Student: Which surface does this nanobody cover on its target, a heavy-metal-associated domain-containing protein from Eubacteriales?

The target sequence: MRVFMSKQYLLEGLCCEKCAAKIEKGINQLGGVQKAAVDPETTILSIDFKPDATADSLFEEIKKIVETNDPDVVIKNGVA

The starting binder: QVKLQESGGGLVQPGGSLRLSCASSVPVSTIDRLGWYRQAPGKQRELVAGIYSGGSTVYADSVKGRFTISRDDAKNTVFLQMNSLTTEDTAVYYCNALKFEYGLFIPYWGQGTQVTVSS

Co-folded model of the target and the binder:
């Protein structure tokens, strides 16, 4: 049985709803992503990955999309 | 569980200042984002200011230059300094924390503190 893998990231410094929408759209177009959402109020990016993709394998592409659409934003995993 | 307790609200005249405090039951160094939201009567809750664990800050356009968010890790407290207040700043102010737990950013909320700006 295949299960979608999910991961959340914090978009530190995100303050623009238009930037949030551009990031969301760009990540939703990325191969390996089933669904992505950016909440502009909490600045949380949530991604459901397709069964044959992993968060680690796509992270550099996700990071590039984030930085291209808002260079002041830093994508973070949580504080351990 | 993160418990948040706001204080420092009250009645103030236009042009005045207030400093809100929010005490955390856990070290603020373990919290990914701390923030202040407000809700005025008949309006939806809105973000006022946020401070991330890395130190960067964000502000609503309506408060930029007047409000300052800061944190004191030794006191486990986050502050909101509010200057040049107007009647439009009247609202209940809520402290919020986002803490990464079990793979998710979990939100925690305080009870709120009333700020009333009136002559």
């Amino acid at each position: 049985m295949r299960v979608f893998m999910s991961k959340q990231y914090l978009l530190e410094g995100l303050c623009c709803e238009k930037c949030a929408a551009k990031i969301e759209k760009g990540i939703n177009q990325l191969g390996g992503v089933q669904k992505a959402a950016v909440d502009p109020e909490t600045t949380i990016l949530s991604i459901d990955f397709k069964p044959d993709a992993t968060a680690d394998s796509l992270f550099e592409e996700i990071k590039k999309i984030v930085e291209t659409n808002d260079p002041d934003v830093v994508i973070k995993n949580g504080v351990a | 569980q993160v418990k948040l307790q706001e204080s420092g609200g009250g009645l103030v005249q236009p042009g005045g200042s207030l400093r809100l405090s929010c005490a955390s039951s856990v070290p603020v160094s373990t919290i990914d984002r701390l923030g202040w939201y407000r809700q005025a009567p008949g309006k939806q809750r809105e973000l006022v200011a946020g401070i991330y664990s890395g130190g960067s800050t964000v502000y609503a356009d309506s408060v930029k230059g007047r409000f300052t968010i800061s944190r004191d890790d030794a006191k486990n407290t986050v502050f909101l300094q509010m200057n040049s207040l107007t009647t439009e700043d009247t609202a209940v102010y809520y402290c919020n924390a986002l803490k990464f737990e079990y793979g998710l950013f979990i939100p925690y909320w305080g009870q709120g503190t009333q700020v009333t700006v009136s002559s």

Tutor: It covers the target's strand residues Gln8 to Leu10, Glu12, Thr43 and Ile44, with neighbouring loops at Gly13, Glu41, Thr42, Gly78 and Val79. All three binder CDR loops and part of its framework take part. Numbering is sequential along each chain, with no antibody scheme. The structures and outcomes are all predictions, unsupported by any measured affinity.

Student: What happens with tyrosine in place of both Asp32 in CDR1 and Leu98 in CDR3?

Tutor: That design is inferior by the score to the start, our incumbent. Binder Asp32 hydrogen-bonds to the target's Val79 backbone, and Leu98 rests against target Thr42 and Ile44. With the tyrosines, no reliable placement emerges. The rings may be too bulky, but neither is tested separately here.

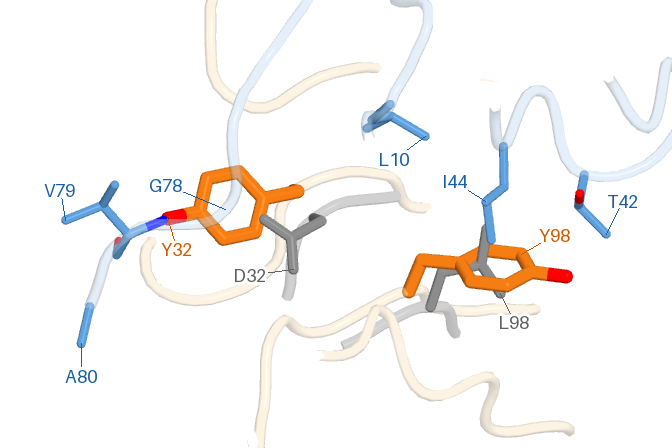
Tyrosine in place of Asp32 and Leu98, with old side chains gray, new ones orange, and target residues, including Ile44 and Val79, blue. In every panel, a dashed line is a polar contact in that particular model; the text counts only contacts that most of the models share.

Student: And phenylalanine in place of Leu104, in CDR3?

Tutor: It is superior by the score and becomes the incumbent. Both side chains lie against target Gln8, so the flat ring probably covers that part of the strand better.

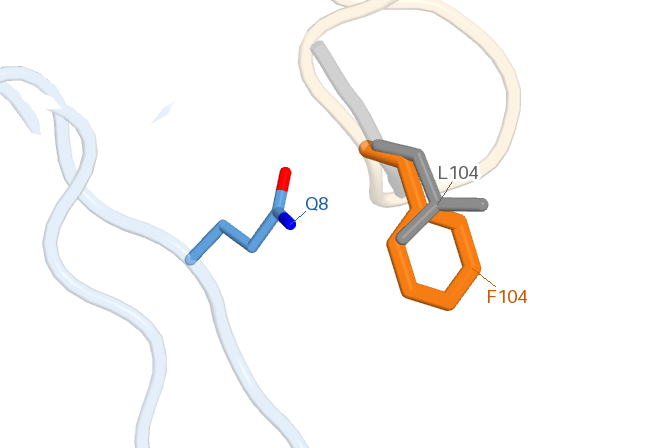
Phenylalanine in place of Leu104, beside target Gln8.

Student: What about phenylalanine in place of both Arg33 in CDR1 and Tyr102 in CDR3, with glutamate in place of Gly103?

Tutor: By the score, this is inferior. Binder Arg33 hydrogen-bonds to the target's Glu41 backbone and leans on Thr42, whereas its replacement only grazes target Leu10. Binder Glu103 gains a salt bridge to target Lys7, apparently too little compensation.

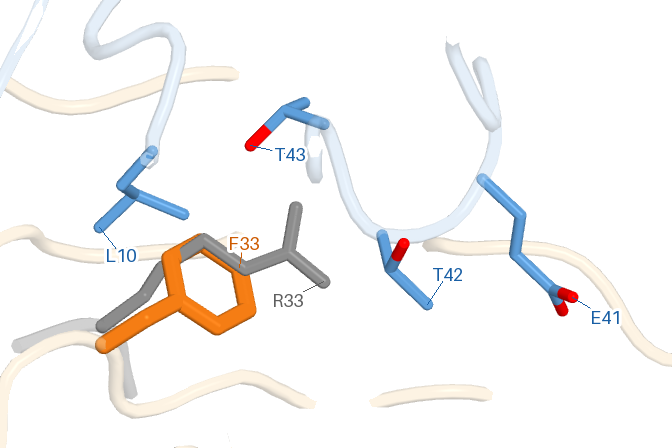
Phenylalanine in place of Arg33, with target Leu10, Glu41 and Thr42.

Student: Suppose the binder takes only phenylalanine in place of Tyr102 and glutamate in place of Gly103?

Tutor: Then it is superior by the score, and both mutations are kept. That points to losing Arg33 as the previous design's problem. The contacts don't explain this gain: binder position 102 has no lasting partner before or after, and 103 goes from none to just brushing target Gln8.

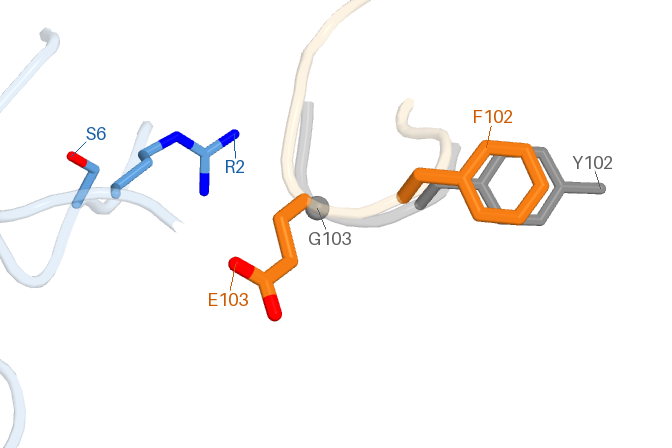
Glutamate in place of Gly103 and phenylalanine in place of Tyr102, with target Arg2 and Ser6.

Student: How does aspartate in place of Ser53, in CDR2, fare?

Tutor: It is inferior to the incumbent by the score. Serine skims target Glu12 and Val79. Aspartate sits more firmly against Val79 but brings negative charge near Glu12, and repulsion may outweigh the added contact.

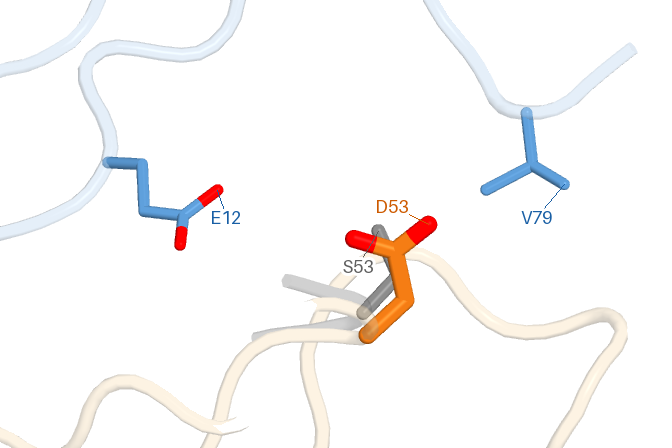
Aspartate in place of Ser53, near target Glu12 and Val79.

Student: Consider a binder with tyrosine in place of Gly54, tryptophan in place of Phe104 and tyrosine in place of Phe105.

Tutor: The combination is inferior by the score. CDR2 loses the hydrogen bond from its Gly54 backbone to target Glu12. In CDR3, Trp104 still meets target Gln8, and Tyr105 keeps the strand contacts while adding a hydrogen bond to the target's Gly78 backbone. However, binder Asp32 lets go of target Gly78 and Val79. No single mutation can be blamed.

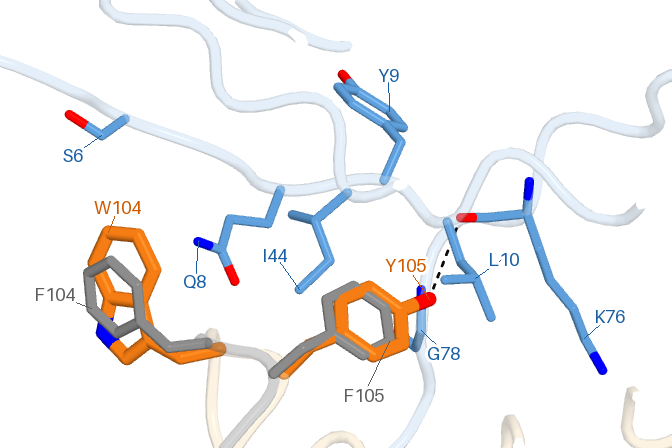
Tyrosine in place of Phe105 and tryptophan in place of Phe104, with target Gln8, Leu10 and Gly78.

Student: What of methionine in place of Asp32 and glycine in place of Arg33, in CDR1?

Tutor: Far inferior by the score. The original pair hydrogen-bonds to the target backbone at Val79 and Glu41, and without them the binder's position is uncertain. Methionine is nonpolar and glycine has no side chain, so both anchors are probably lost.

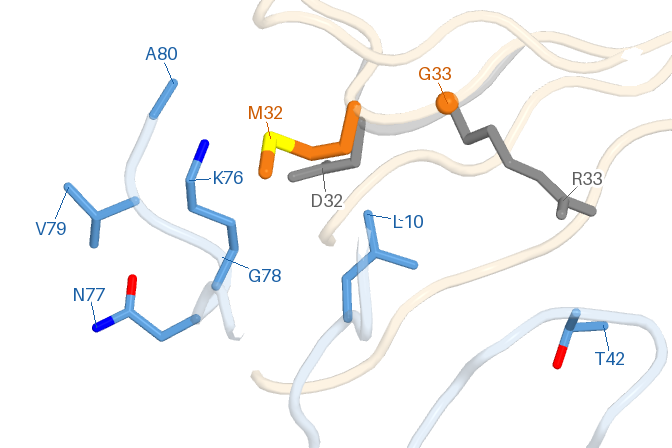
Methionine in place of Asp32 and glycine in place of Arg33, with target Thr42 and Val79.

Student: And glycine in place of Ser29, proline in place of Tyr52 and threonine in place of Phe100, one in each CDR?

Tutor: By the score, that design is far inferior. Binder Ser29 only grazes target Val79, but Tyr52 covers target Leu10 and Glu12 and hydrogen-bonds to Thr43, while binder Phe100 lies on target Gly78. The new binder cannot be placed reliably. Losing the rings, or proline's constraint on the backbone, could be responsible.

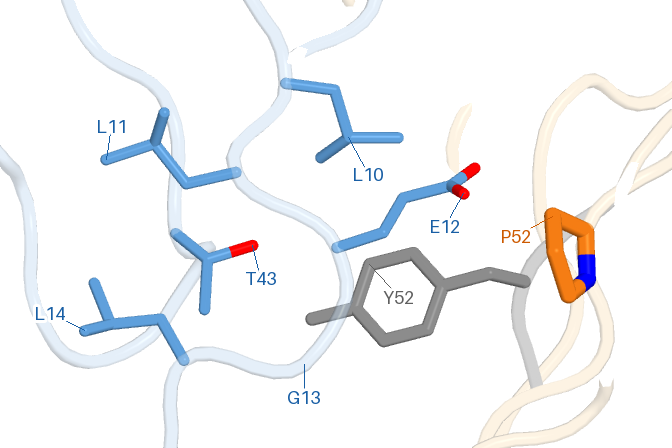
Proline in place of Tyr52, with target Leu10, Glu12 and Thr43.

Student: What comes of aspartate in place of Gly54 and threonine in place of Val58, in CDR2?

Tutor: A design far inferior by the score. Binder Asp54 puts a negative charge beside target Glu12, where glycine offers a backbone hydrogen bond, and Thr58 gives up valine's contact with target Gly13. Binder Tyr52 also loses its bond to target Thr43. Repulsion and lost contact plausibly both contribute.

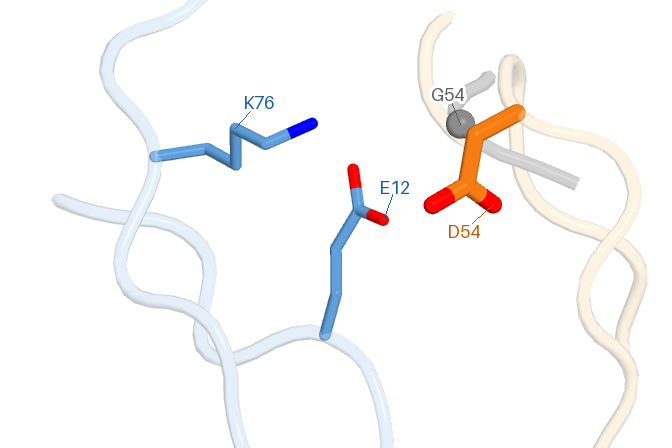
Aspartate in place of Gly54, with target Glu12 and Lys76.

Student: In that same loop, how about glycine in place of Ser56 and serine in place of Val58?

Tutor: This pair is inferior by the score. Binder position 56 loses its faint contact with target Glu12, and 58 trades resting on target Gly13 for merely brushing Leu14. Position 58 may prefer a larger nonpolar side chain, though this design doesn't isolate it.

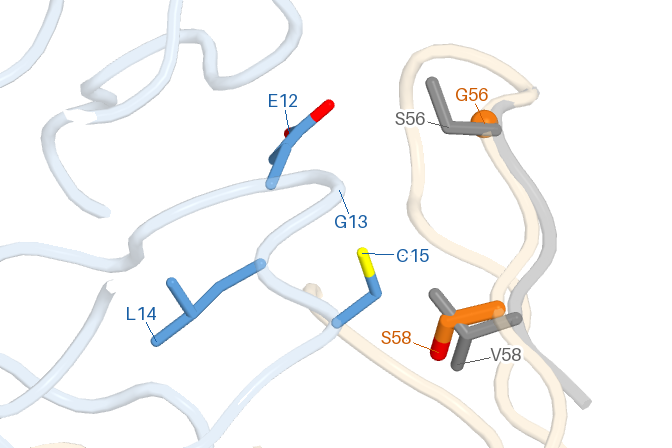
Serine in place of Val58 and glycine in place of Ser56, with target Glu12 to Cys15.

Student: What does tyrosine in place of the binder's Asp32 do alone?

Tutor: It leaves the design far inferior by the score. The ring touches target Leu10, Glu12 and Gly78 and hydrogen-bonds to Glu12, but the Val79 backbone bond disappears. Binder Arg33 switches partners, and Tyr52 loses its bond to target Thr43. The extra bulk seems to disturb its neighbours.

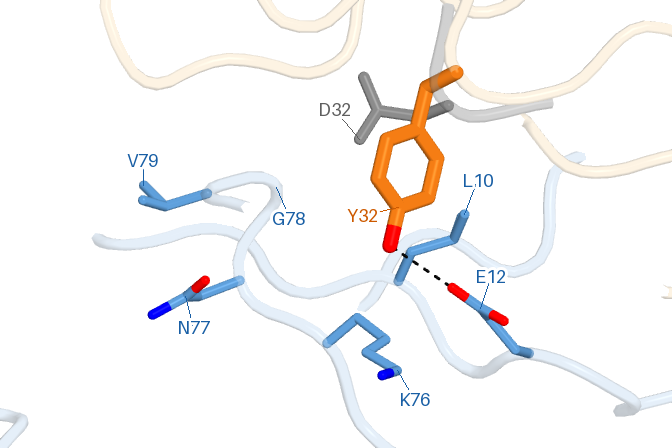
Tyrosine in place of Asp32, with target Leu10, Glu12 and Val79.

Student: And methionine in place of Val58 in CDR2, with leucine in place of Phe100 in CDR3?

Tutor: Superior by the score, this becomes the incumbent. Binder position 58 now reaches target Thr43 instead of Gly13, and position 100 touches target Asn77 as well as Gly78. Binder Glu103 also settles against target Lys7 and forms a backbone-to-backbone hydrogen bond with Gln8. CDR3 may fit the strand more closely, but the credit belongs to the pair.

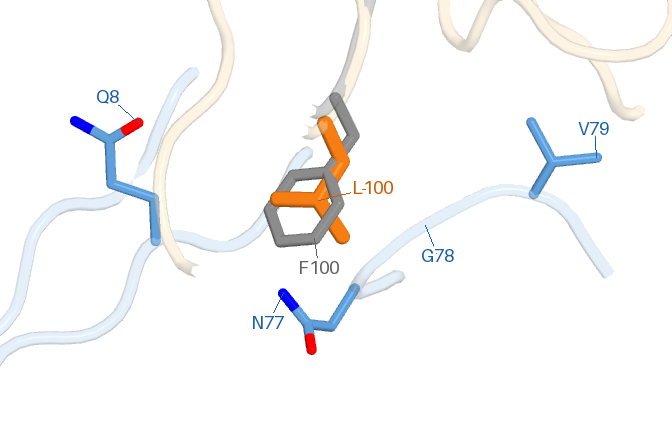
Leucine in place of Phe100, with target Asn77 and Gly78.

Student: What if CDR3 reverts to leucine in place of Phe104?

Tutor: The reversal is inferior by the score. Phenylalanine now spans target Ser6 and Gln8, while leucine reaches only Gln8. This agrees with the earlier swap in suggesting that a ring suits this surface.

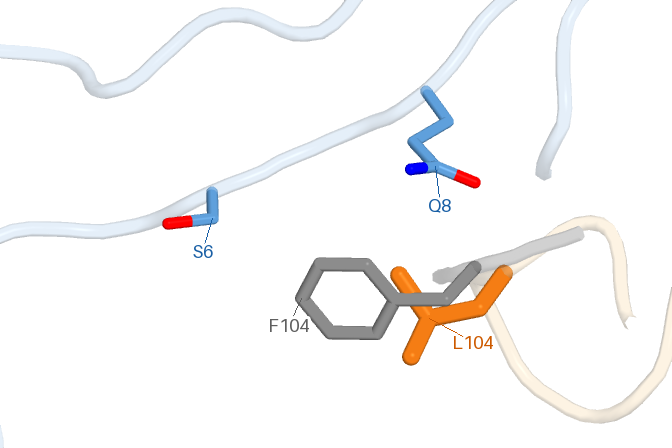
Leucine in place of Phe104, beside target Ser6 and Gln8.

Student: How does the binder do with phenylalanine in place of Arg33 and asparagine in place of Leu100?

Tutor: It is far inferior by the score. Phenylalanine again exchanges arginine's hold on target Glu41 and Thr42 for a glancing contact with Leu10. Asparagine stays on target Gly78 and hydrogen-bonds to the Asn77 backbone. The earlier comparison makes losing arginine the likelier cause.

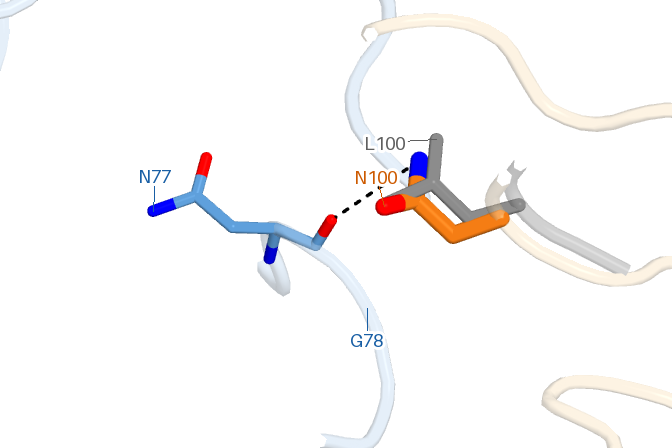
Asparagine in place of Leu100, beside target Asn77 and Gly78.

Student: And with aspartate in place of Ser53 and isoleucine in place of Leu98?

Tutor: By the score, it is inferior to the incumbent. Binder Ile98 touches target Leu10, Thr42 and Ile44, where leucine now meets only Ile44. Binder Asp53 forms a salt bridge with target Lys76 but remains near Glu12, and binder Arg33 moves its backbone partner from target Glu41 to Thr42. Repulsion or rearrangement may outweigh the gains.

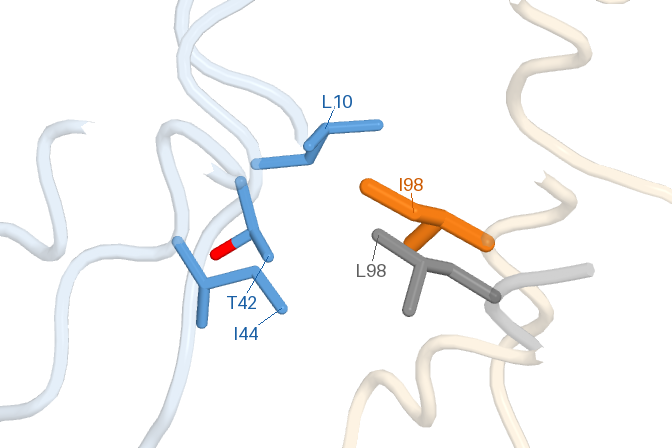
Isoleucine in place of Leu98, with target Leu10, Thr42 and Ile44.

Student: What about tyrosine in place of the binder's Asp32, with isoleucine in place of Met58?

Tutor: That one is far inferior by the score. In the incumbent, these positions engage the target's Val79 backbone and Thr43, respectively; the new complex is too uncertain to interpret. Tyrosine is costly alone, so this says little about isoleucine.

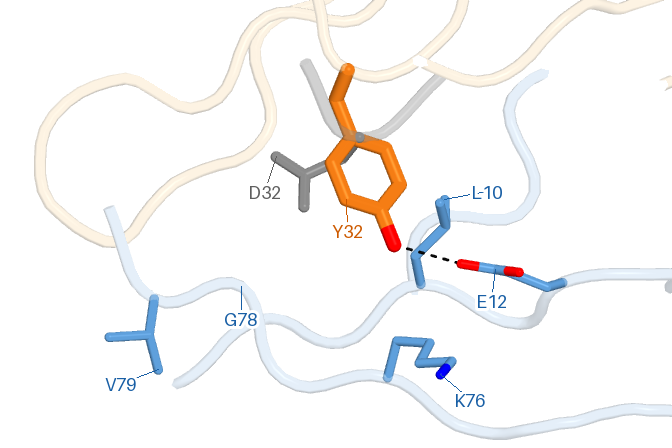
Tyrosine in place of Asp32, with target Glu12, Lys76 and Val79.

Student: And arginine in place of that same Asp32?

Tutor: The result is far inferior by the score. Arginine keeps a hydrogen bond to the target's Val79 backbone and adds a salt bridge to Glu12, yet the binder shifts and its Arg33 changes partners. An attractive charge pair apparently cannot pay for accommodating the longer side chain.

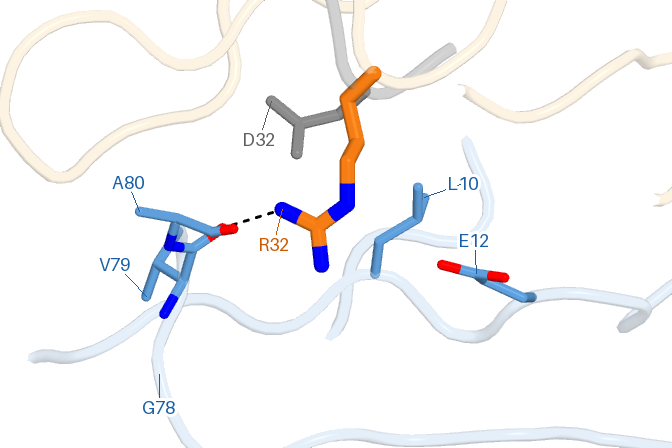
Arginine in place of Asp32, with target Glu12 and Val79.

Student: Suppose the binder has aspartate in place of Ser53, isoleucine in place of Leu98 and asparagine in place of Leu100?

Tutor: That design is superior by the score, and all three carry forward. Asp53 and Ile98 make the same contacts as in their paired design, so adding Asn100 tips the balance. It keeps leucine's contact with target Gly78, leaves Asn77 and hydrogen-bonds to the Val79 backbone, while binder Asp32 gains a salt bridge to target Lys76. Asparagine may take over the backbone bond and free Asp32 for the lysine.

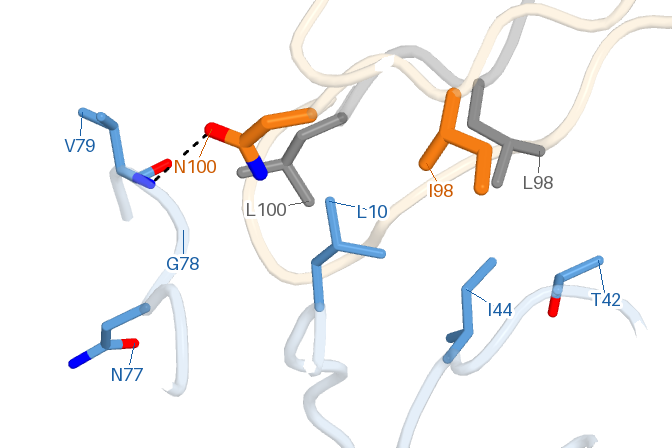
Isoleucine in place of Leu98 and asparagine in place of Leu100, with target Leu10, Ile44 and Val79.

Student: Which design is best overall?

Tutor: That last one, which is far superior to the start by the score and has a confidently predicted interface. It carries Asp53, Met58, Ile98, Asn100, Phe102, Glu103 and Phe104.

Its sequence: QVKLQESGGGLVQPGGSLRLSCASSVPVSTIDRLGWYRQAPGKQRELVAGIYDGGSTMYADSVKGRFTISRDDAKNTVFLQMNSLTTEDTAVYYCNAIKNEFEFFIPYWGQGTQVTVSS

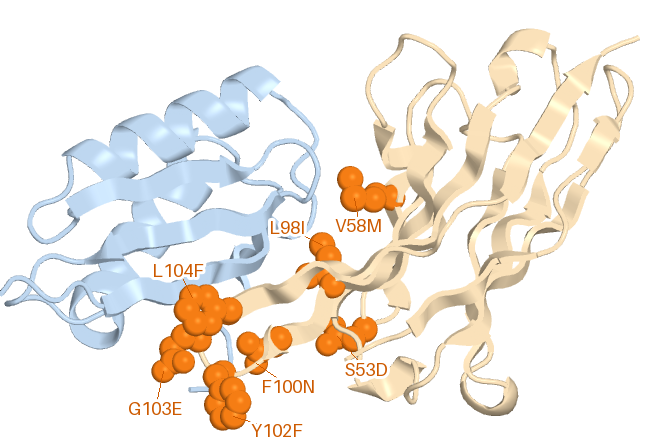
The final complex, with the target pale blue, the binder pale orange and side chains that differ from the start as orange spheres.

Student: So what does this target want from a binder?

Tutor: The predictions favor nonpolar cover for its strands: binder Phe105 across target Gln8 to Leu10 and Ile44, a branched aliphatic residue at binder 98, and phenylalanine at 104 over target Ser6 and Gln8. The binder's backbone at 103 and 105 hydrogen-bonds to Gln8. In CDR2, the favored designs keep Tyr52, Gly54 and valine or methionine at 58, though that evidence comes from combined mutations.

Around this patch, they favor polar anchors: binder Arg33 on the target backbone at Glu41 or Thr42, framework Tyr37 and Arg45 on target Glu41, binder Asp32 by target Lys76, and binder Asn100 on the target's Val79 backbone when Asp53 and Ile98 accompany it. They disfavor larger residues at binder 32, losing Arg33, and negative charge near target Glu12, which succeeds at binder 53 only alongside Ile98 and Asn100.